A largely helical protein surface that mixes hydrocarbon with charge poses a double problem for a binder: nonpolar side chains must be covered, while any charged group taken out of water needs a new partner. The site on this target, a DUF4145 domain-containing protein from Alphaproteobacteria, was of that kind, with leucine, isoleucine and phenylalanine lying among lysine, arginine and glutamate.

The target sequence: MPLPLKKALISTIECYNAGIYSAAAVSGRRTLEGIFKYLLPEGKRNGPLHKLIEEATAAKDLSGPLKTLSHAIRTGGNLGAHFDEEHEPDENVARQMVELLNYLVSYLYVLPAQISQLEADLGKNKT

The starting minibinder, of 89 residues: QGFPFEQNAYYRRLSPEEQGELVQIYLTLLAAFVAPDLVESLPPPKSPEEEFDYDLALVDGLAERGVISPEEAAAYREVIEEARRRARQ

Predicted starting complex, target first:
Amino acid sequence: MPLPLKKALISTIECYNAGIYSAAAVSGRRTLEGIFKYLLPEGKRNGPLHKLIEEATAAKDLSGPLKTLSHAIRTGGNLGAHFDEEHEPDENVARQMVELLNYLVSYLYVLPAQISQLEADLGKNKT
Amino acid sequence: QGFPFEQNAYYRRLSPEEQGELVQIYLTLLAAFVAPDLVESLPPPKSPEEEFDYDLALVDGLAERGVISPEEAAAYREVIEEARRRARQ
């Protein structure tokens, strides 16, 4: 995981833990933008992202919350509209952002590398 | 063929409707983070047909801004139009 992106994630978590939920939302938004920047066609082989998106969709663990977020963005005109339409983000909204970021980072950077290595090892020993 | 997950085995097993839904979610999140002015400029969709119009407007706006390549844009359009055709049935 690129160091600037890791620092942004840590800052987001620190803001959440300090109870500064609007700062957590802003920092979390920047972290997600950074994740997507590294997944965009910098290399047309962004295999980890689409594999993770499909695995999450197949398991139906991520698609529901992401569908809800997508709908809120489309209806409210931006990501922040869902979080602070009438008042600034509360703990629950900021917690969901932190959990989403941790989930994406784990699946985009940590688990794909480990899963790919395990799959290669199993392929060598397959009966 | 033009976007990152197009050739992924899980994605390819999805129905056209599911592929359209995944592309919709991905493009909406992407635009909200890297082109928030685009999302703010689009009228909220009020019907299933307008949801597809919105998706196509996202593709156009992202391509215009250089966020996605013309090849990626064409591939996303094919997915969205196929999902639209299926929804009209």
């Amino acid at each position: 995981m690129p160091l600037p992106l890791k620092k942004a994630l840590i800052s987001t978590i620190e803001c959440y833990n300090a109870g500064i939920y609007s700062a957590a939302a802003v920092s979390g938004r920047r972290t997600l933008e950074g994740i997507f920047k590294y997944l965009l066609p910098e290399g047309k082989r962004n295999g980890p992202l689409h594999k993770l998106i499909e695995e999450a969709t197949a398991a139906k663990d991520l698609s529901g919350p992401l569908k809800t977020l997508s709908h809120a963005i489309r209806t409210g005109g931006n990501l922040g509209a869902h979080f602070d339409e009438e008042h600034e983000p509360d703990e629950n909204v900021a917690r969901q952002m932190v959990e989403l970021l941790n989930y994406l980072v784990s699946y985009l950077y940590v688990l794909p590398a480990q899963i790919s290595q395990l799959e290669a090892d199993l392929g060598k020993n397959k009966t | 063929q033009g976007f990152p997950f197009e050739q992924n085995a899980y994605y390819r097993r999805l129905s056209p409707e599911e592929q359209g839904e995944l592309v919709q979610i991905y493009l909406t999140l992407l635009a909200a983070f890297v082109a928030p002015d685009l999302v703010e400029s689009l009228p909220p969709p009020k019907s299933p047909e307008e949801e597809f119009d919105y998706d196509l407007a996202l593709v156009d706006g992202l391509a215009e801004r250089g966020v996605i390549s013309p090849e990626e844009a064409a591939a996303y359009r094919e997915v969205i139009e196929e999902a639209r055709r299926r929804a009209r049935q």

Every structure and binding outcome described here was computed from models of the complex, and none was measured.

At the outset, the binder's second helix laid Ile25, Leu29, Ala32 and Phe33 against the target's nonpolar side chains. Binder Glu21 paired with target Lys67, and binder Glu51 and Asp55 with target Arg74. Each design was compared with the parent sequence, meaning the best one found up to that point.

The first design changed tyrosine 11 to lysine and arginine 12 to histidine, and was predicted to bind the target about as well as the starting sequence. Neither position, in the binder's first helix, held a steady contact before or after, which probably explained the tolerance. The pose shifted, but the parent was retained.

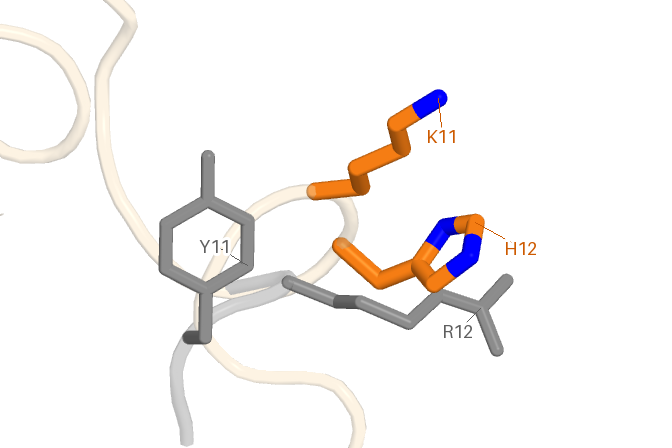
Tyrosine 11 to lysine and arginine 12 to histidine, with old side chains gray and new ones orange; target residues, blue in the close-ups, are too distant to appear here. The close-ups each come from a single predicted structure, whose polar contacts are dashed; the text follows the consensus of the predictions, so the two can differ.

A design combining proline 4 to valine with tyrosine 11 to lysine was expected to come out level with the parent. In the binder's opening loop, Pro4 had only grazed target Asn46 and His50, so there was apparently little to lose. Neither new residue engaged the target in the shifted pose, and neither was kept.

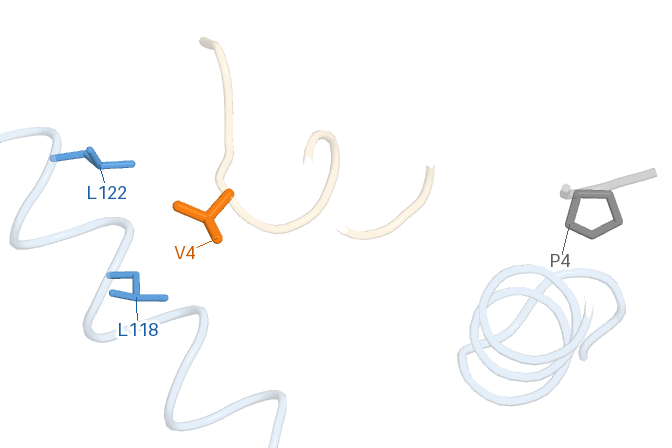
Proline 4 to valine, with target Leu118 and Leu122.

Changing glutamine 24 to phenylalanine and tyrosine 26 to phenylalanine gave greatly reduced binding in the prediction. On the second helix, Gln24 had rested against target Arg74 and Tyr26 against target Ile53. Both edits removed hydrogen-bonding groups, but the variant had no reliable pose, and the loss could not be assigned to either.

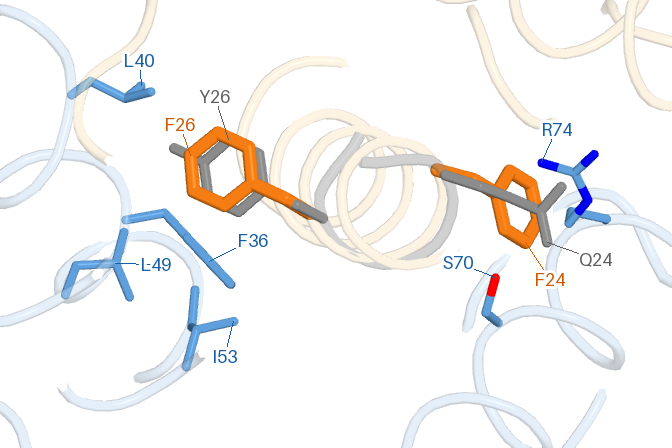
Glutamine 24 to phenylalanine and tyrosine 26 to phenylalanine, with target residues including Ile53, Ser70 and Arg74.

As a variant of the parent sequence, glutamate 51 to tyrosine was a far weaker binder by computation. Glu51, in the fourth helix, had held target Arg74 through a salt bridge and a hydrogen bond involving backbone. A neutral phenol cannot balance the charge of a guanidinium group, a likely reason that no dependable complex emerged.

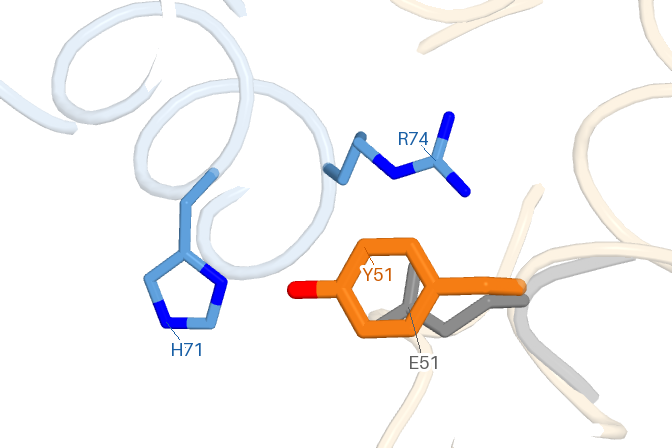
Glutamate 51 to tyrosine, with target His71 and Arg74.

With glutamate 51 to valine and glutamate 72 to leucine, the binder was expected to bind much less tightly. Its placement again became uncertain. Binder Glu72, in the fifth helix, had made no lasting contact, so suspicion fell on the lost carboxylate beside target Arg74, although an effect of Leu72 on the fold could not be excluded.

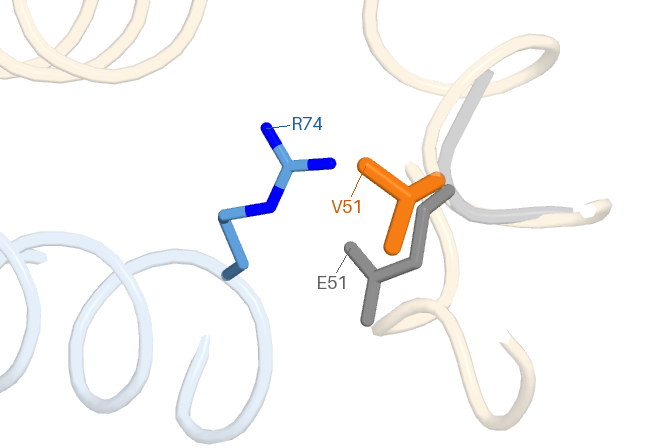
Glutamate 51 to valine, with target Arg74.

The variant carrying tyrosine 11 to lysine and phenylalanine 33 to histidine was predicted to bind far worse. Phe33 had nestled against target Leu32, Phe36 and Leu79, and the variant found no convincing pose. Since Lys11 had been tolerated earlier, the probable cause was the smaller, polar imidazole, which is costly to bury among hydrocarbons.

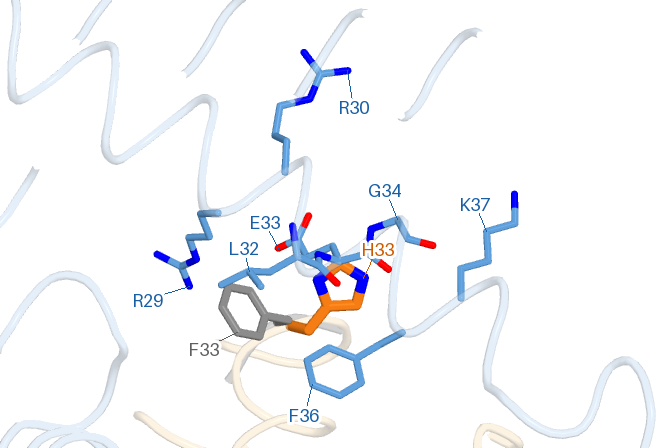
Phenylalanine 33 to histidine, with target residues including Leu32, Glu33 and Phe36.

If tested, valine 39 to tyrosine was expected to fall behind the parent. Val39, in the third helix, had lain against Gly77 in a target loop. The phenol may have fitted poorly there, but the modelled arrangement was too uncertain to show why. The starting sequence remained the parent.

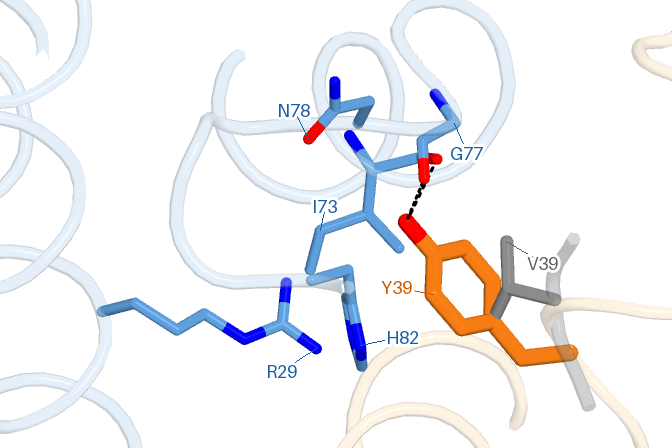
Valine 39 to tyrosine, with target residues including Ile73, Gly77 and Asn78.

The design with glutamate 6 to methionine and asparagine 8 to serine showed improved binding in the models. Neither loop position had engaged the target steadily, and afterward Ser8 merely brushed target Ala58. The pose shifted, however, bringing binder Tyr10 onto target Ala59, Leu29 onto Ile53 and Pro36 onto Ala81. The benefit therefore seemed indirect and could not be divided between the edits. Both were carried into a new parent sequence.

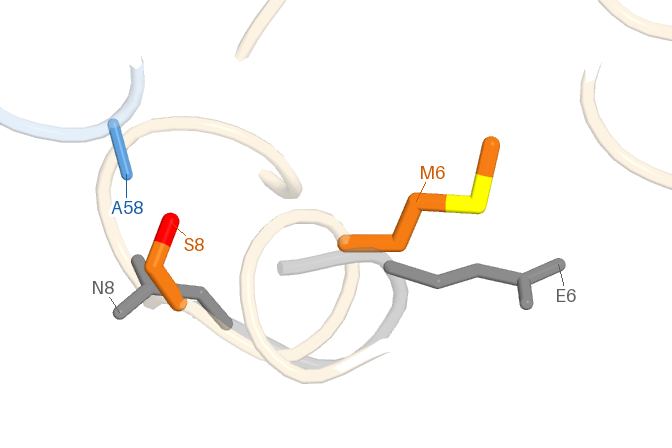
Glutamate 6 to methionine and asparagine 8 to serine, with target Ala58.

Relative to this parent, glutamine 24 to asparagine with leucine 29 to proline made a much weaker predicted binder. Gln24 had leaned on target Arg74, and Leu29 had covered target Ile53, Leu66 and Leu69. No credible pose remained. Proline lacks the amide hydrogen that a helix needs and plausibly distorted the second helix, though the shorter Asn24 may have contributed.

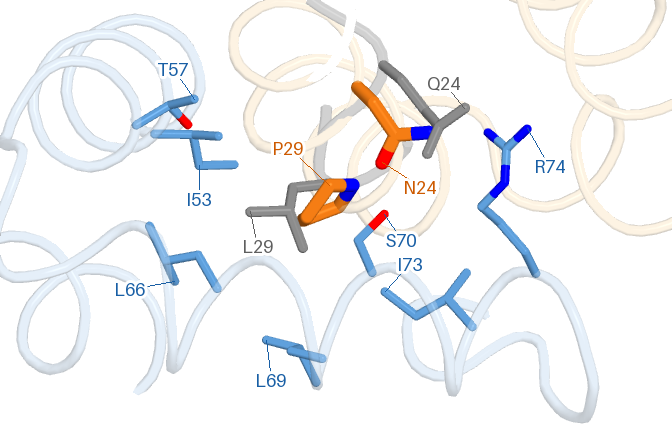
Glutamine 24 to asparagine and leucine 29 to proline, with target residues including Ile53, Leu66, Leu69 and Arg74.

With tyrosine 26 to tryptophan and glutamate 40 to aspartate, binding was expected to be less tight. Tyr26 had spanned target Ile53, Glu54 and Thr57, whereas the indole lay against His50 and Glu54. In the third helix, the shorter Asp40 lost the glutamate's contact with target Asn78. Binder Tyr10 also left target Ala59 and Lys60, and Leu22 left Thr57, suggesting that the pair of edits had unseated neighboring packing.

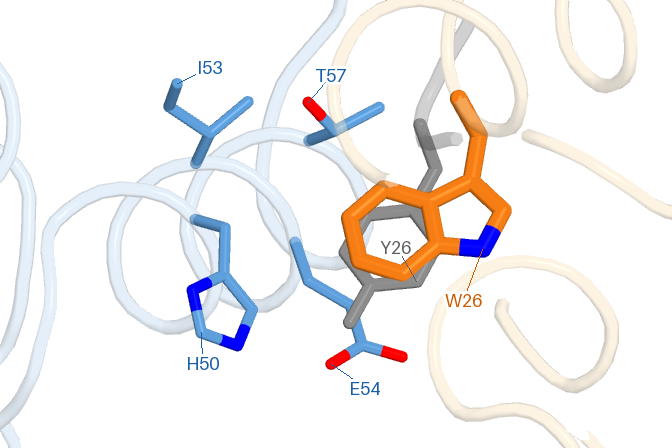
Tyrosine 26 to tryptophan, with target His50, Ile53, Glu54 and Thr57.

The leucine 29 to threonine variant was computed to bind worse. Threonine kept target Leu69 and met Phe36, but gave up Ile53 and Leu66. Binder Phe33 also parted from target Leu79, and Tyr10 from Ala59. A short, polar, beta-branched side chain seemed a poor substitute for leucine in this nonpolar patch.

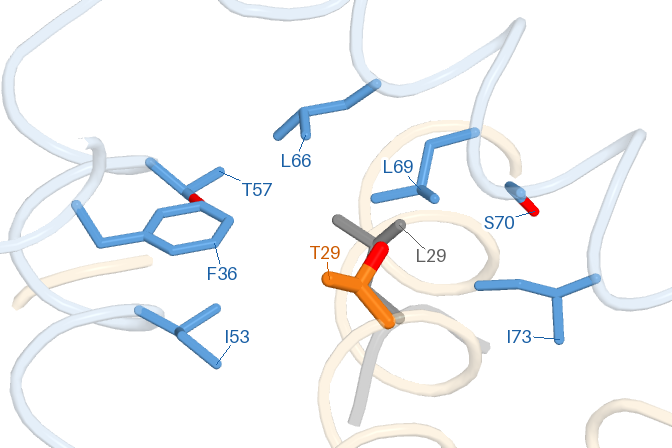
Leucine 29 to threonine, with target residues including Phe36, Ile53, Leu66 and Leu69.

A design pairing glutamine 24 to phenylalanine with phenylalanine 33 to arginine was expected to finish far behind the parent. Gln24 had adjoined target Arg74, while Phe33 was by then surrounded by target Leu32, Phe36, Leu49, Ile53 and Leu79. The variant could not be placed with confidence. Burying a charge there would be expensive, but Phe24 had also appeared in an earlier large loss, so either edit could have been responsible.

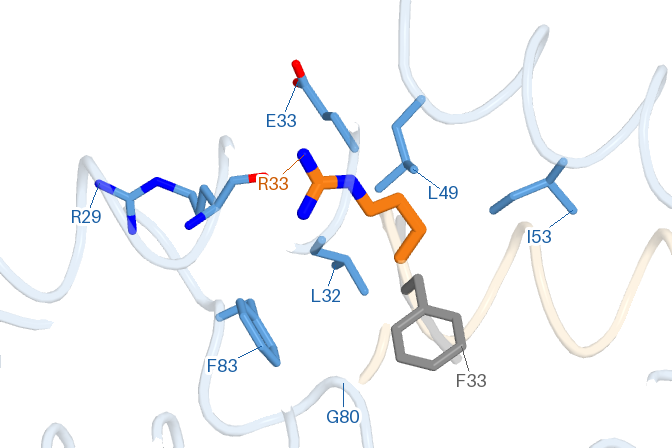
Phenylalanine 33 to arginine, with target residues including Leu32, Leu49 and Ile53.

Leucine 30 to glutamate showed reduced binding in the calculations. On the second helix, Leu30 had pressed against target His50, which the glutamate scarcely reached. Binder Tyr26 lost target Ile53 and Thr57, and Phe33 lost Leu79. A carboxylate's preference for water may have loosened this whole stretch.

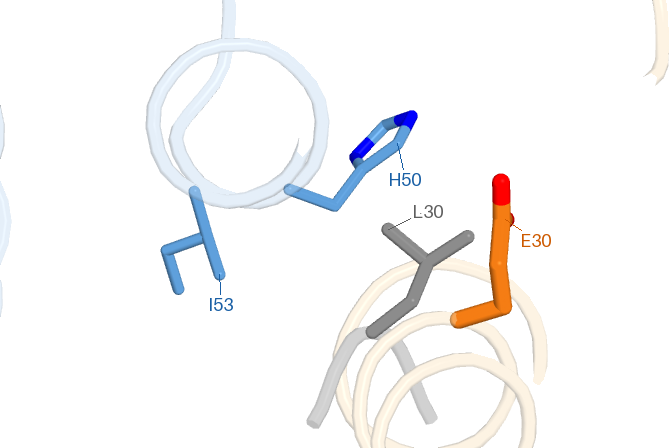
Leucine 30 to glutamate, with target His50 and Ile53.

The variant with tyrosine 10 to tryptophan and glutamine 24 to aspartate was a weaker predicted binder than the parent. Tyr10 had covered target Ala58, Ala59 and Lys60 and hydrogen-bonded to Ser63, whereas Trp10 only skimmed Thr57. Asp24 formed a salt bridge with target Arg74, but packing was lost between binder Thr28 and that arginine, Phe5 and target Ala58, and Tyr26 and target Glu54. The added ion pair apparently did not repay these losses.

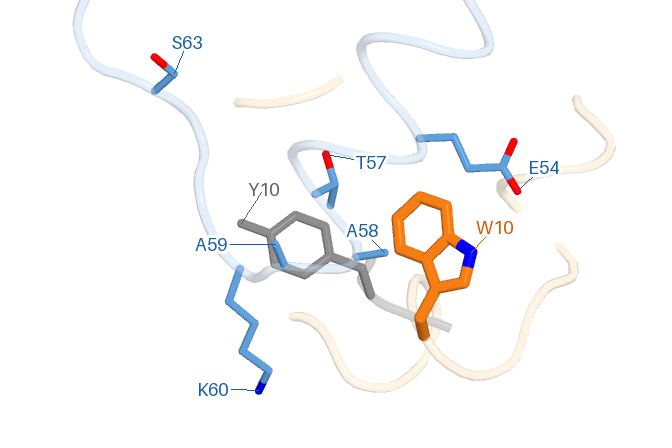
Tyrosine 10 to tryptophan, with target residues including Thr57, Ala58, Lys60 and Ser63.

With valine 39 to tryptophan and glutamate 40 to arginine, the binder was expected to bind more tightly. Both old residues had rested on target Asn78. Trp39 spread across target Ile73, Gly77, Leu79 and Gly80, while Arg40 made only glancing contact with Gly80, Ala81 and His82. Binder Leu30 gained target Ile53, Phe33 traded Leu79 for Ile73, and Pro36 left Ala81. The indole's broad packing looked the likelier source of the gain, and both edits passed into the parent sequence.

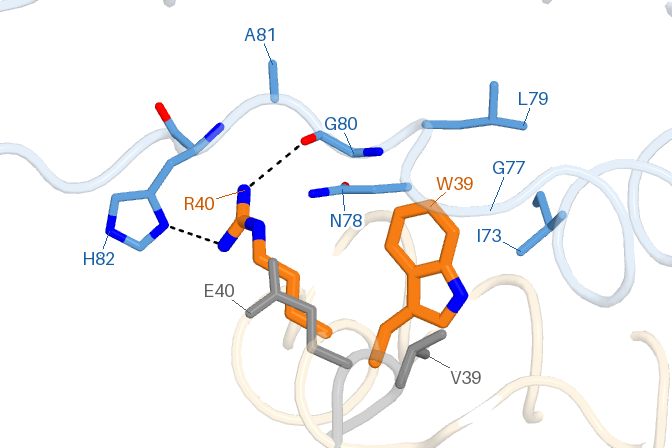
Valine 39 to tryptophan and glutamate 40 to arginine, with target Ile73 and Gly77 through His82.

The arginine 40 to glutamate variant was predicted to bind better than that parent. In place of the arginine's faint contacts, the restored glutamate formed a salt bridge with target Arg29, and binder Phe33 gained target Leu69. An acid probably suited this position because it complemented a charge that arginine would repel. The edit was kept, and the reversion isolated Trp39 as an improvement over valine. Since tyrosine had fared worse in the starting background, an aromatic ring alone did not appear sufficient.

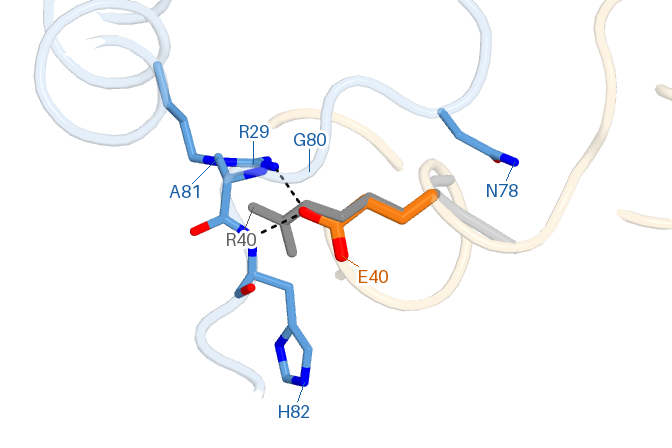
Arginine 40 to glutamate, with target residues including Arg29, Gly80, Ala81 and His82.

If tested, leucine 29 to proline with tyrosine 54 to asparagine was expected to trail the parent by a wide margin. Leu29 had packed against target Ile53 and Leu69, and Tyr54, in the fourth helix, against target Arg74. No trustworthy pose survived. Helix distortion and the loss of a ring beside the arginine were both plausible causes, and the edits were discarded.

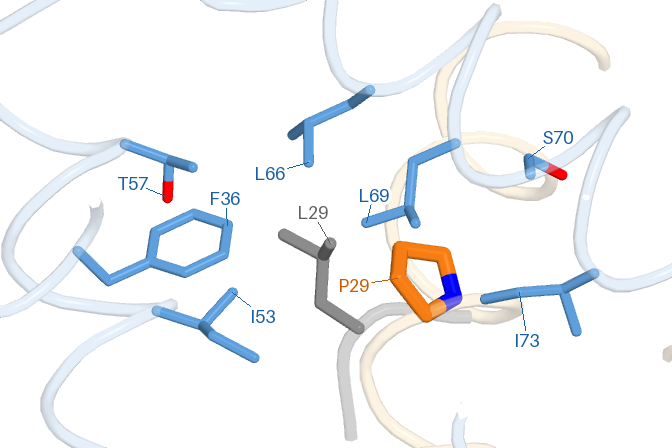
Leucine 29 to proline, with target residues including Ile53, Leu66 and Leu69.

The best design overall carried glutamate 6 to methionine, asparagine 8 to serine and valine 39 to tryptophan. It had a confidently modelled interface and was predicted to bind far better than the start.

Its sequence: QGFPFMQSAYYRRLSPEEQGELVQIYLTLLAAFVAPDLWESLPPPKSPEEEFDYDLALVDGLAERGVISPEEAAAYREVIEEARRRARQ

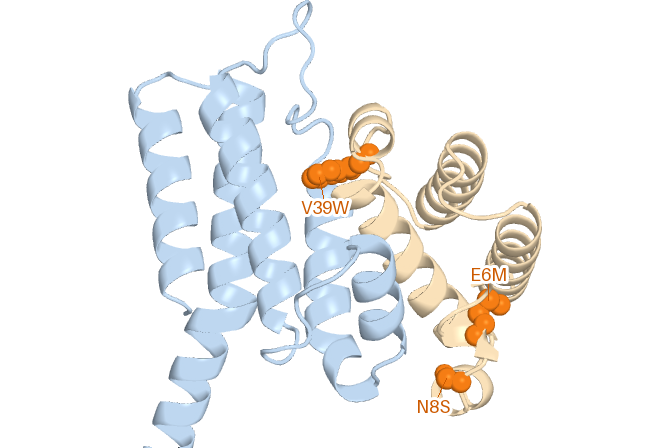
The final complex, with the target pale blue, the binder pale orange and side chains that differ from the start as orange spheres.

For this target, the predictions favored an unbroken second helix with a nonpolar face: leucine at binder positions 29 and 30 against target Ile53, and phenylalanine at 33 among Leu32, Phe36, Leu49 and Ile73. Tryptophan at binder position 39 extended that surface over target Leu32, Ile73 and Leu79, and hydrogen-bonded to the Ile73 backbone. Binder Tyr10 and Tyr26 packed along the target's stretch from Ile53 to Lys60, while Met6 and Ser8 together seemed to help indirectly.

Around this core, the models favored acids facing the target's bases, with binder Glu51 at Arg74 and Glu40 at Arg29. Binder Asp55 at Arg74 and Glu21 at Lys67 fitted the pattern but were never varied, and Gln24, Thr28 and Tyr54 also enclosed the target's Arg74. The predictions argued against polar or charged side chains at binder positions 29, 30 and 33, the loss of the acid at 51 and, from paired edits only, proline at 29 and tryptophan at 10 or 26.